User: Near the start of this target's first helix, a cysteine is followed by a proline, a hallmark of its family. The target is a sulfurtransferase TusA family protein from unclassified Thiobacillus, and the binder is a nanobody. What makes a design better here? The sequences, numbered sequentially along each chain:

Target: MEKKIIDARNSFCPGPLMELIAGMKAAAVGDELEVLSTEKGSASDIPEWINKVGHEVIETREEGGVWHIFVRKLK
Starting nanobody: QVQLVESGGGLVQAGGSLRLSCAASGNISSVFAVGWYRQTPGSQRELVATILIFDGRPAGNTNYVDSVKGRFTISGDNAKNTVYLQMSSLKPEDTAVYYCNLIEFLSETYEVYHYWGQGTQVTVSS

Predicted starting complex, target first:
């Protein structure tokens, strides 16, 4: 299990999702990924997409204007 | 596999309105985003608006380039497999060819595909 950071700050819809997709393609099953986004919409869109495609949302939090979305690749 | 047809362009006076349509055919079950782009001669295509699509439904955030915020609205009609761009308060600088873009994601292979229509001309006279 590895932990990876996807820095999508200064990226706007659909950019953060596209960067997450690229990171998940390179990740192994069981890896955790943290997405950093300054777009508030990412806090709802990324979890919804992750759940739809069958992965795990671990946590979503906001710190200093940056959203941190933690996910795990399940397949 | 996915085919796109844009429609709704035309000539309109400044201050007017148009609604562009992007009708999709084929297997759209893996589409997760739709965007409208525009292009003038000699320039690259520039993003105008995007909307996320979950299970054939507009379900995510929309995004607009600053120059169209408050004037343009992107929306979808799941029953017709169609995404719209409602354009209001049109300005001569909005004159361009408008292209629909669909983004497909295949979860088993993590492949991303972009599909483009042939474009529809919007001309805004002063």
């Amino acid at each position: 299990m590895e932990k990876k950071i996807i820095d999508a700050r200064n990226s706007f819809c659909p950019g953060p999702l596209m960067e997450l997709i690229a990171g998940m393609k390179a990740a192994a099953v069981g890896d955790e990924l943290e997405v950093l986004s300054t777009e508030k919409g990412s806090a709802s869109d990324i979890p919804e997409w992750i759940n739809k495609v069958g992965h795990e949302v671990i946590e979503t939090r906001e710190e200093g204007g940056v959203w941190h979305i933690f996910v795990r690749k399940l397949k | 596999q996915v085919q796109l047809v844009e429609s709704g362009g035309g000539l309109v006076q400044a201050g007017g309105s148009l609604r562009l349509s992007c009708a999709a055919s084929g297997n759209i079950s893996s589409v997760f985003a739709v965007g409208w782009y525009r292009q003038t001669p000699g320039s690259q295509r520039e993003l105008v608006a995007t909307i996320l699509i979950f299970d054939g439904r507009p379900a995510g955030n929309t995004n607009y380039v600053d120059s169209v915020k408050g004037r343009f609205t992107i929306s979808g009609d799941n029953a017709k497999n169609t995404v719209y761009l409602q354009m209001s308060s049109l300005k001569p600088e909005d004159t361009a060819v408008y292209y629909c873009n669909l983004i497909e994601f295949l979860s088993e292979t993590y492949e991303v595909y972009h599909y483009w229509g042939q474009g529809t001309q919007v001309t805004v006279s002063s």

Expert: We can take it one variant at a time, each compared with the current lead. The structures are computed, and so are the outcomes: every gain or loss is a shift in how well a structure prediction model rates the interface, not a laboratory measurement.

User: Does phenylalanine 105 to leucine, in CDR3, improve binding to the target?

Expert: No, it's predicted to be roughly neutral. Phe105 lies against the target's Ile21 and Trp49, and Leu105 touches the same two. Probably either greasy side chain is enough here. The start stays the current lead.

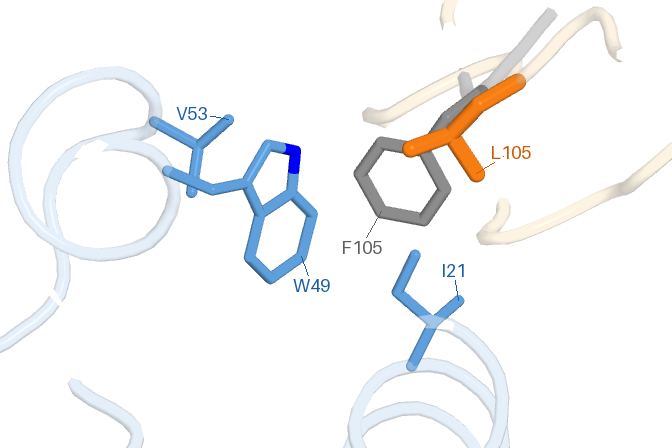
Phenylalanine 105 to leucine, with the old side chain in gray, the new one in orange and the target's Ile21, Trp49 and Val53 in blue. Throughout, dashed lines are the polar contacts of just the one model drawn; the text goes by what most predictions agree on, which may be fewer bonds.

User: Is binding preserved in the leucine 52 to lysine variant, in CDR2?

Expert: No, it's predicted to be much reduced. Leu52 sits against the target's Cys13 and Asp45, but with lysine the model can't settle on a placement for the binder. Asp45 could attract a positive charge, yet that evidently doesn't make up for the lost leucine, perhaps because a charged chain is costly to bury. The lead is unchanged.

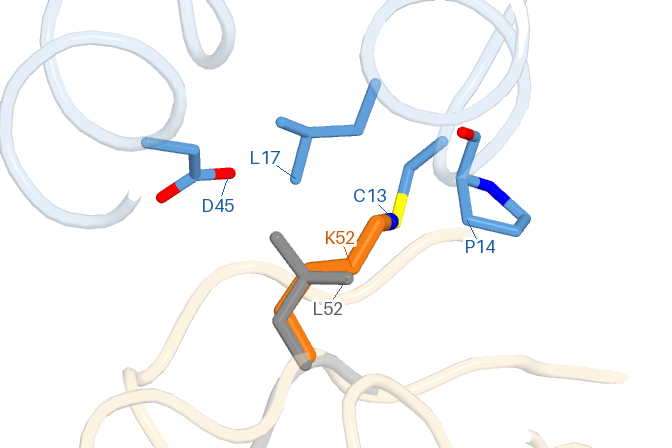
Leucine 52 to lysine, with the variant laid onto the earlier design's pose beside the target's Cys13, Pro14, Leu17 and Asp45.

User: What consequence does serine 30 to glutamate, in CDR1, have for binding?

Expert: Binding is predicted to become stronger. Ser30 has no steady contact with the target, while Glu30 forms a salt bridge with Lys52, a natural match of opposite charges. Nearby, Val31 now rests on Trp49 and Lys52, and Arg57 pairs with Glu48. Phe32 gives up Leu17, Met18 and Ile21, so the gain comes despite a loss. Glu30 is carried forward in the new lead.

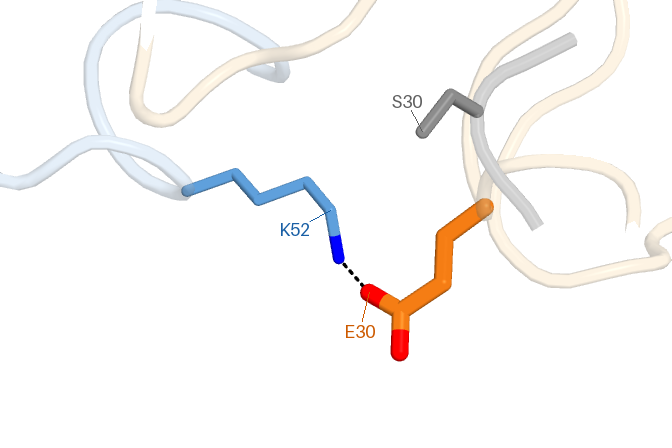
Serine 30 to glutamate near the target's Lys52, with the old binder laid onto the new pose.

User: Does valine 112 to leucine, in CDR3, improve binding?

Expert: Yes, by the prediction. Val112 only just reaches the target's Met18, whereas Leu112 sits firmly against it. The likely reason is size: leucine is a little larger and just as greasy. Leu112 joins Glu30 in the current lead.

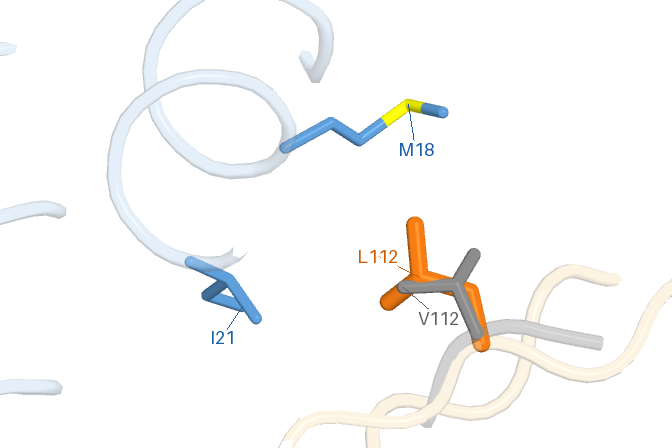
Valine 112 to leucine beside the target's Met18 and Ile21.

User: Is binding preserved in the threonine 109 to aspartate variant, also in CDR3?

Expert: Yes, essentially preserved, according to the model. Thr109 hovers at the edge of contact with the target's Lys25, and so does Asp109. The new negative charge could suit a lysine, but it probably sits too far out to matter much. The lead stays as it is.

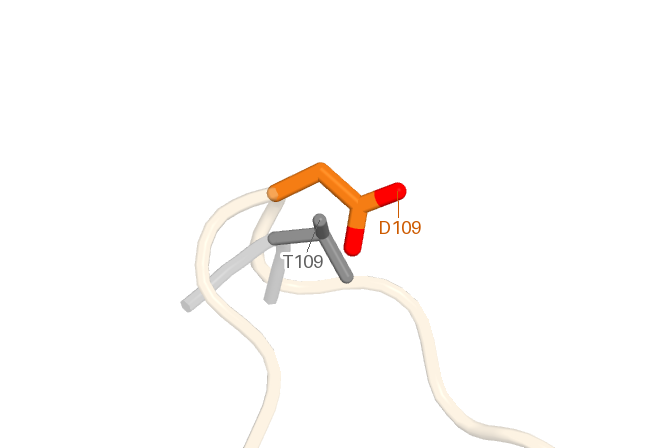
Threonine 109 to aspartate, where no target residue is close enough to be drawn.

User: What consequence does a four-edit variant have: valine 31 to phenylalanine, threonine 50 to isoleucine, leucine 52 to isoleucine and arginine 57 to asparagine?

Expert: Binding is predicted to become much weaker, and the whole pose shifts. Phe31 loses the hold Val31 had on Trp49 and Lys52. Ile50 still touches Pro14 but can't make the hydrogen bond that Thr50's side chain gives to Cys13's backbone. Ile52 leaves Leu17 and Asp45 for Pro14, and Asn57 drops Arg57's salt bridge with Glu48. Glu30's bridge to Lys52 goes too. With four edits together, no single one can be blamed. The lead stands.

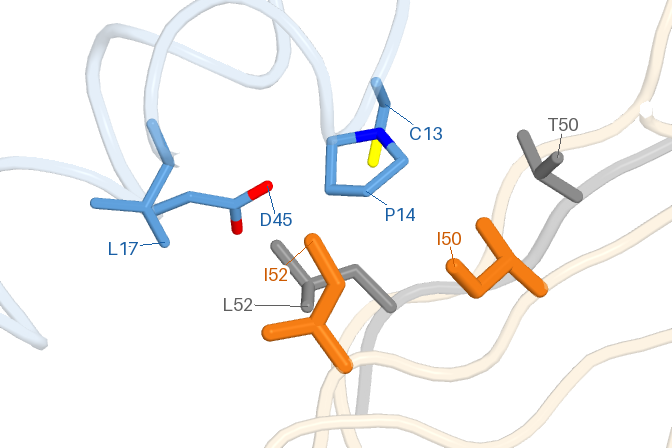
Threonine 50 to isoleucine and leucine 52 to isoleucine, near the target's Cys13, Pro14, Leu17 and Asp45.

User: Does tyrosine 110 to lysine, in CDR3, improve binding?

Expert: No, it's predicted to make binding far worse. Tyr110 lies across the target's Ile21, Met24 and Lys25 and hydrogen-bonds to His55. With lysine, the model finds no placement it trusts. Lysine lacks the ring and brings a positive charge close to Lys25, which likely repels it. Tyr110 stays in the lead.

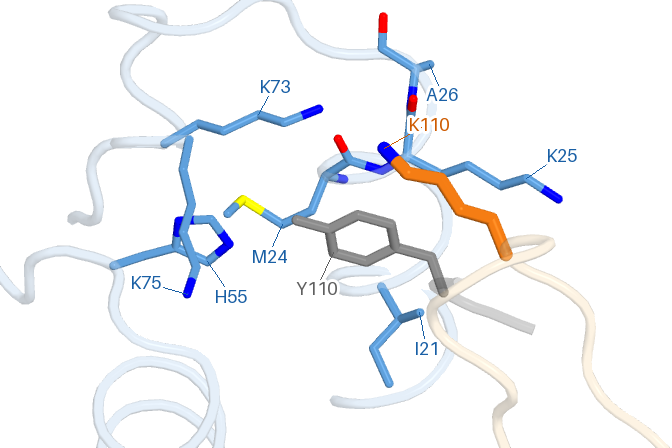
Tyrosine 110 to lysine, with the variant laid onto the earlier design's pose near the target's Ile21, Met24, Lys25 and His55.

User: Is binding preserved in the phenylalanine 54 to serine variant, in CDR2?

Expert: No, it's predicted to be reduced. Phe54 covers the target's Asp45, Glu48 and Trp49, while Ser54 manages only a marginal touch on Lys52. Phe32 picks up Pro14, Leu17 and Met18, but that doesn't compensate. Serine is probably just too small to fill the space. The lead keeps Phe54.

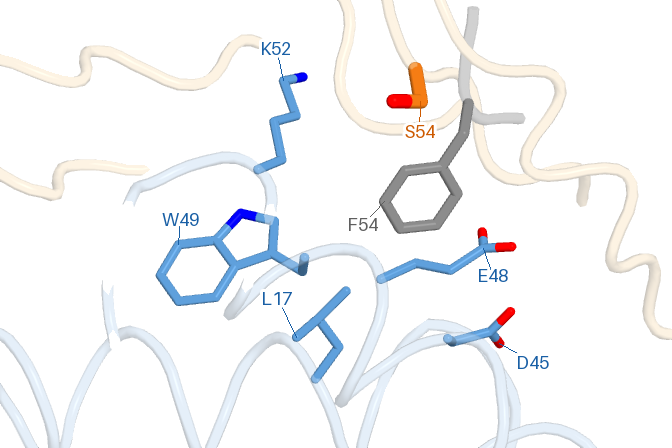
Phenylalanine 54 to serine, near the target's Asp45, Glu48, Trp49 and Lys52.

User: What consequence does this combination have: glutamate 30 to tyrosine, threonine 50 to isoleucine, phenylalanine 54 to asparagine and tyrosine 110 to tryptophan?

Expert: Binding is predicted to become weaker. Tyr30 swaps the salt bridge with Lys52 for packing against Trp49, Lys52 and Val53. Ile50 again lacks the hydrogen bond to Cys13's backbone. Asn54 trades Phe54's broad contact for one hydrogen bond to Glu48. Trp110 keeps its neighbors and adds Trp49, but packs against His55 instead of hydrogen-bonding to it. The edits can't be separated, so tryptophan at 110 is not condemned on its own. The lead holds.

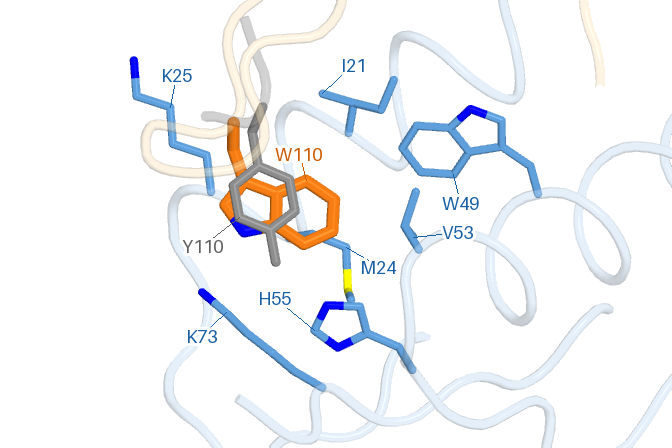
Tyrosine 110 to tryptophan, near the target's Met24, Lys25, Trp49 and His55.

User: Does glutamate 111 to glutamine, in CDR3, improve binding?

Expert: No, the model calls it roughly neutral. In the current lead, Glu111 comes only marginally close to the target's Lys25, and Gln111 has no steady contact at all. Removing the charge probably costs little because it was doing little. Glu111 stays.

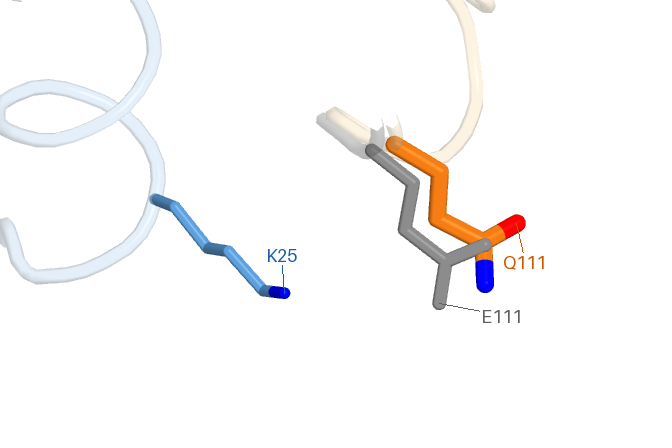
Glutamate 111 to glutamine, near the target's Lys25.

User: Is binding preserved when four edits are combined: valine 31 to isoleucine, glutamate 104 to aspartate, phenylalanine 105 to leucine and threonine 109 to aspartate?

Expert: Preserved and improved, by the prediction. Ile31 keeps Val31's contacts with Trp49 and Lys52. Asp104, like Glu104, has no steady contact. Leu105 gives up Pro14, Leu17 and Met18 but keeps Ile21, and its backbone now hydrogen-bonds to Trp49. Asp109 stays at the edge of Lys25's reach. Elsewhere, Glu111 forms a salt bridge with Lys25, and Leu112 adds Ile21. The leucine 105 and aspartate 109 edits were each neutral alone in earlier leads, but the credit still can't be divided. All four edits enter the new lead, with Glu30 and Leu112.

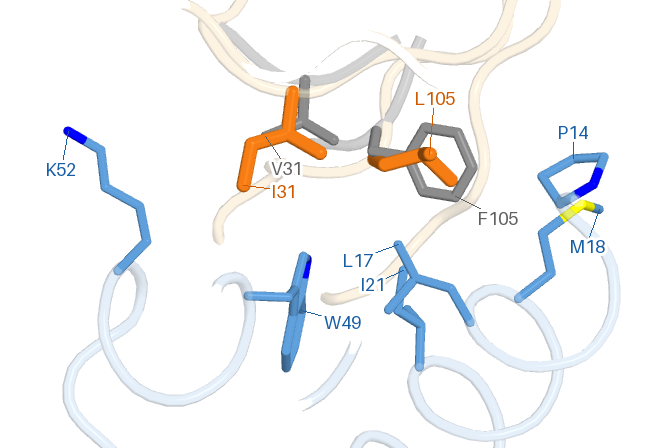
Valine 31 to isoleucine and phenylalanine 105 to leucine, near the target's Pro14, Leu17, Ile21, Trp49 and Lys52.

User: What consequence does this set have: glutamate 30 to asparagine, isoleucine 31 to tyrosine, leucine 52 to tyrosine and phenylalanine 54 to arginine?

Expert: Binding is predicted to become much weaker. Asn30 loses the salt bridge with Lys52. Tyr31 still touches Trp49 and Lys52, and Tyr52 even adds Cys13 and Pro14. Arg54 pairs with Glu48 but leaves Trp49 and crowds the like-charged Lys52. Arg57 also loses its bridges to Asp45 and Glu48. More contacts at position 52 don't rescue the variant, and the blame stays shared. The lead is unchanged.

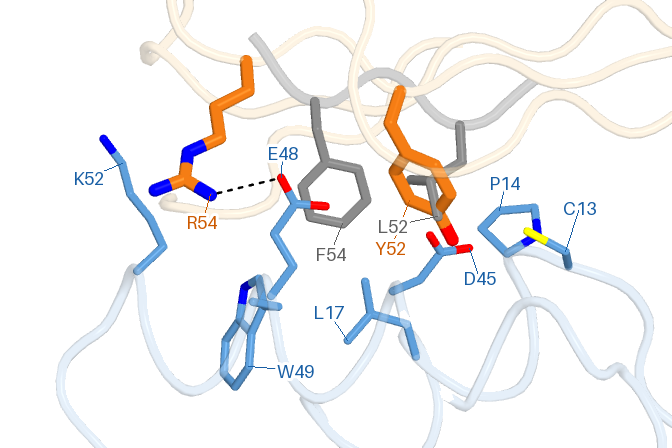
Leucine 52 to tyrosine and phenylalanine 54 to arginine, near the target's Cys13, Asp45, Glu48, Trp49 and Lys52.

User: Does phenylalanine 54 to lysine, on its own, improve binding?

Expert: No, it's predicted to make binding far worse, with no placement the model trusts. Phe54 rests on Asp45, Glu48 and Trp49. The two acids might seem to invite lysine, but that attraction apparently can't replace the lost aromatic ring. Phe54 remains.

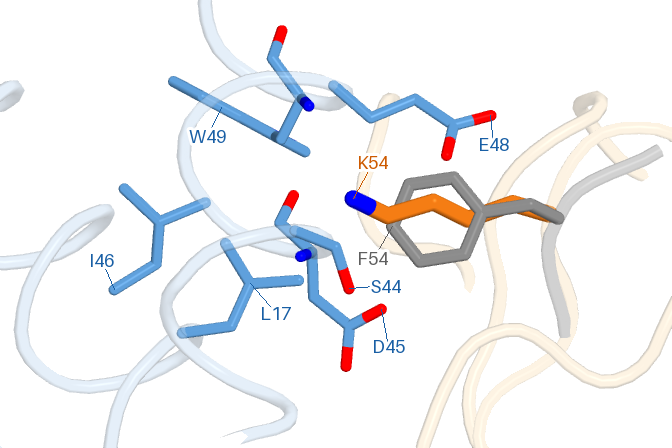
Phenylalanine 54 to lysine, with the variant laid onto the earlier design's pose near the target's Asp45, Glu48 and Trp49.

User: Is binding preserved in the isoleucine 31 to leucine variant?

Expert: No, it's predicted to be reduced. Leu31 touches the same Trp49 and Lys52, so its own contacts don't explain the drop. Arg57 loses its bridge to Asp45, and Leu106 loses Lys52. The two side chains are equal in size, so the difference in shape may be what matters. Ile31 stays in the lead.

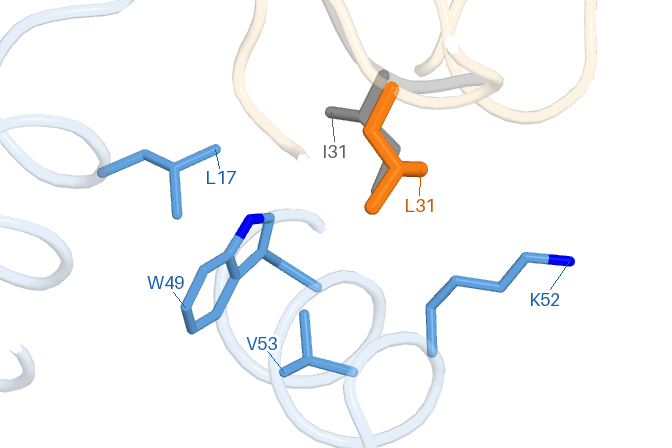
Isoleucine 31 to leucine, near the target's Trp49, Lys52 and Val53.

User: What consequence does leucine 112 to aspartate have?

Expert: Binding is predicted to become weaker. Leu112 sits against Met18 and Ile21, and Asp112 keeps only Met18. A negative charge is likely a poor partner for two greasy side chains. Asp55 gains a salt bridge with Lys52, but that isn't enough to offset the loss. The lead keeps Leu112.

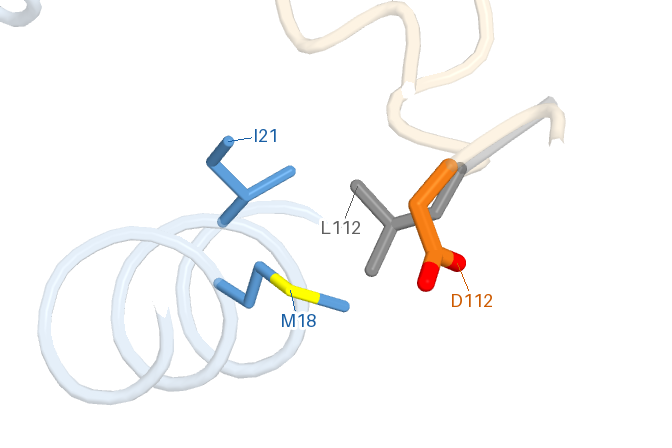
Leucine 112 to aspartate beside the target's Met18 and Ile21.

User: Does isoleucine 31 to asparagine improve binding?

Expert: No, it's predicted to make binding far worse. Asn31 keeps Lys52 but loses Trp49, and the salt bridges made by Glu30 and Arg57 disappear as well. A polar side chain probably suits the surface of Trp49 poorly. The lead stands.

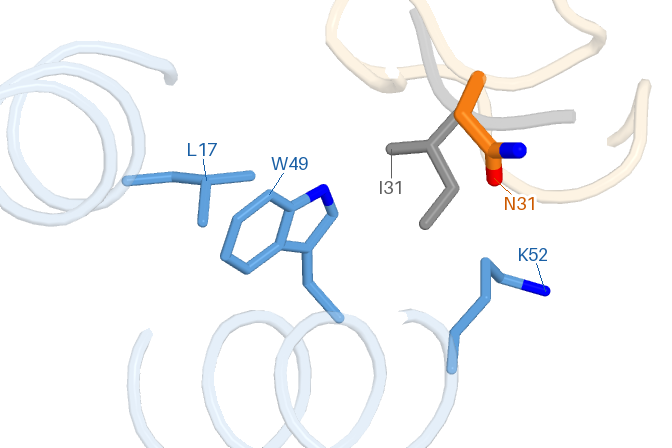
Isoleucine 31 to asparagine, near the target's Leu17, Trp49 and Lys52.

User: Is binding preserved in the leucine 52 to phenylalanine variant?

Expert: No, it's predicted to be much reduced. Phe52 still touches Leu17 and Asp45, but Phe54 loses Trp49 and Arg57 loses its bridge to Asp45. The bulkier ring may be disturbing its neighbors. Leu52 stays.

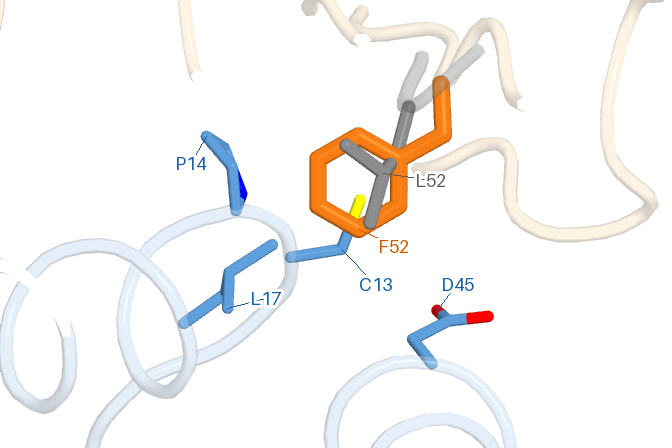
Leucine 52 to phenylalanine, near the target's Cys13, Pro14, Leu17 and Asp45.

User: So which design ends up best?

Expert: The lead carrying Glu30, Ile31, Asp104, Leu105, Asp109 and Leu112, predicted to be far better than the start. Whether it truly binds is unknown.

Final nanobody: QVQLVESGGGLVQAGGSLRLSCAASGNISEIFAVGWYRQTPGSQRELVATILIFDGRPAGNTNYVDSVKGRFTISGDNAKNTVYLQMSSLKPEDTAVYYCNLIDLLSEDYELYHYWGQGTQVTVSS

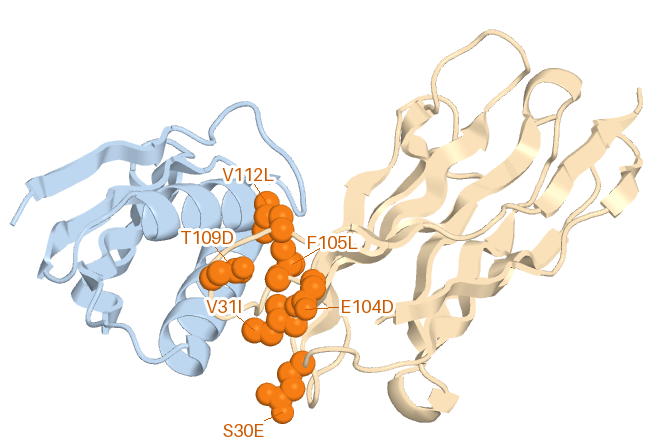
The whole final complex, with the target in pale blue, the binder in pale orange and the side chains that differ from the start as orange spheres.

User: What does this target want from a binder?

Expert: The predictions favor greasy side chains over its nonpolar patches, with charges placed at the rim. Position 52 wants leucine: lysine and phenylalanine each cost a lot. Position 54 wants phenylalanine over Asp45, Glu48 and Trp49, not something small or positively charged. Position 31 favors isoleucine against Trp49. Leucine is worse there and asparagine much worse, though isoleucine's edge over valine was never isolated. Position 112 wants leucine on Met18 and Ile21, while 105 accepts phenylalanine or leucine.

Tyrosine suits 110, where lysine fails badly and tryptophan remains unresolved. Glutamate at 30 is the clearest charge gain, facing Lys52. Thr50's hydrogen bond to Cys13's backbone and Arg57's bridges to Asp45 and Glu48 look worth keeping, but they were lost only in multi-edit variants, so that advice is tentative. Position 109 tolerates change, as 111 did before its salt bridge with Lys25 appeared. Above all, avoid putting charge or polarity where the target offers a greasy surface, even when an opposite charge lies nearby.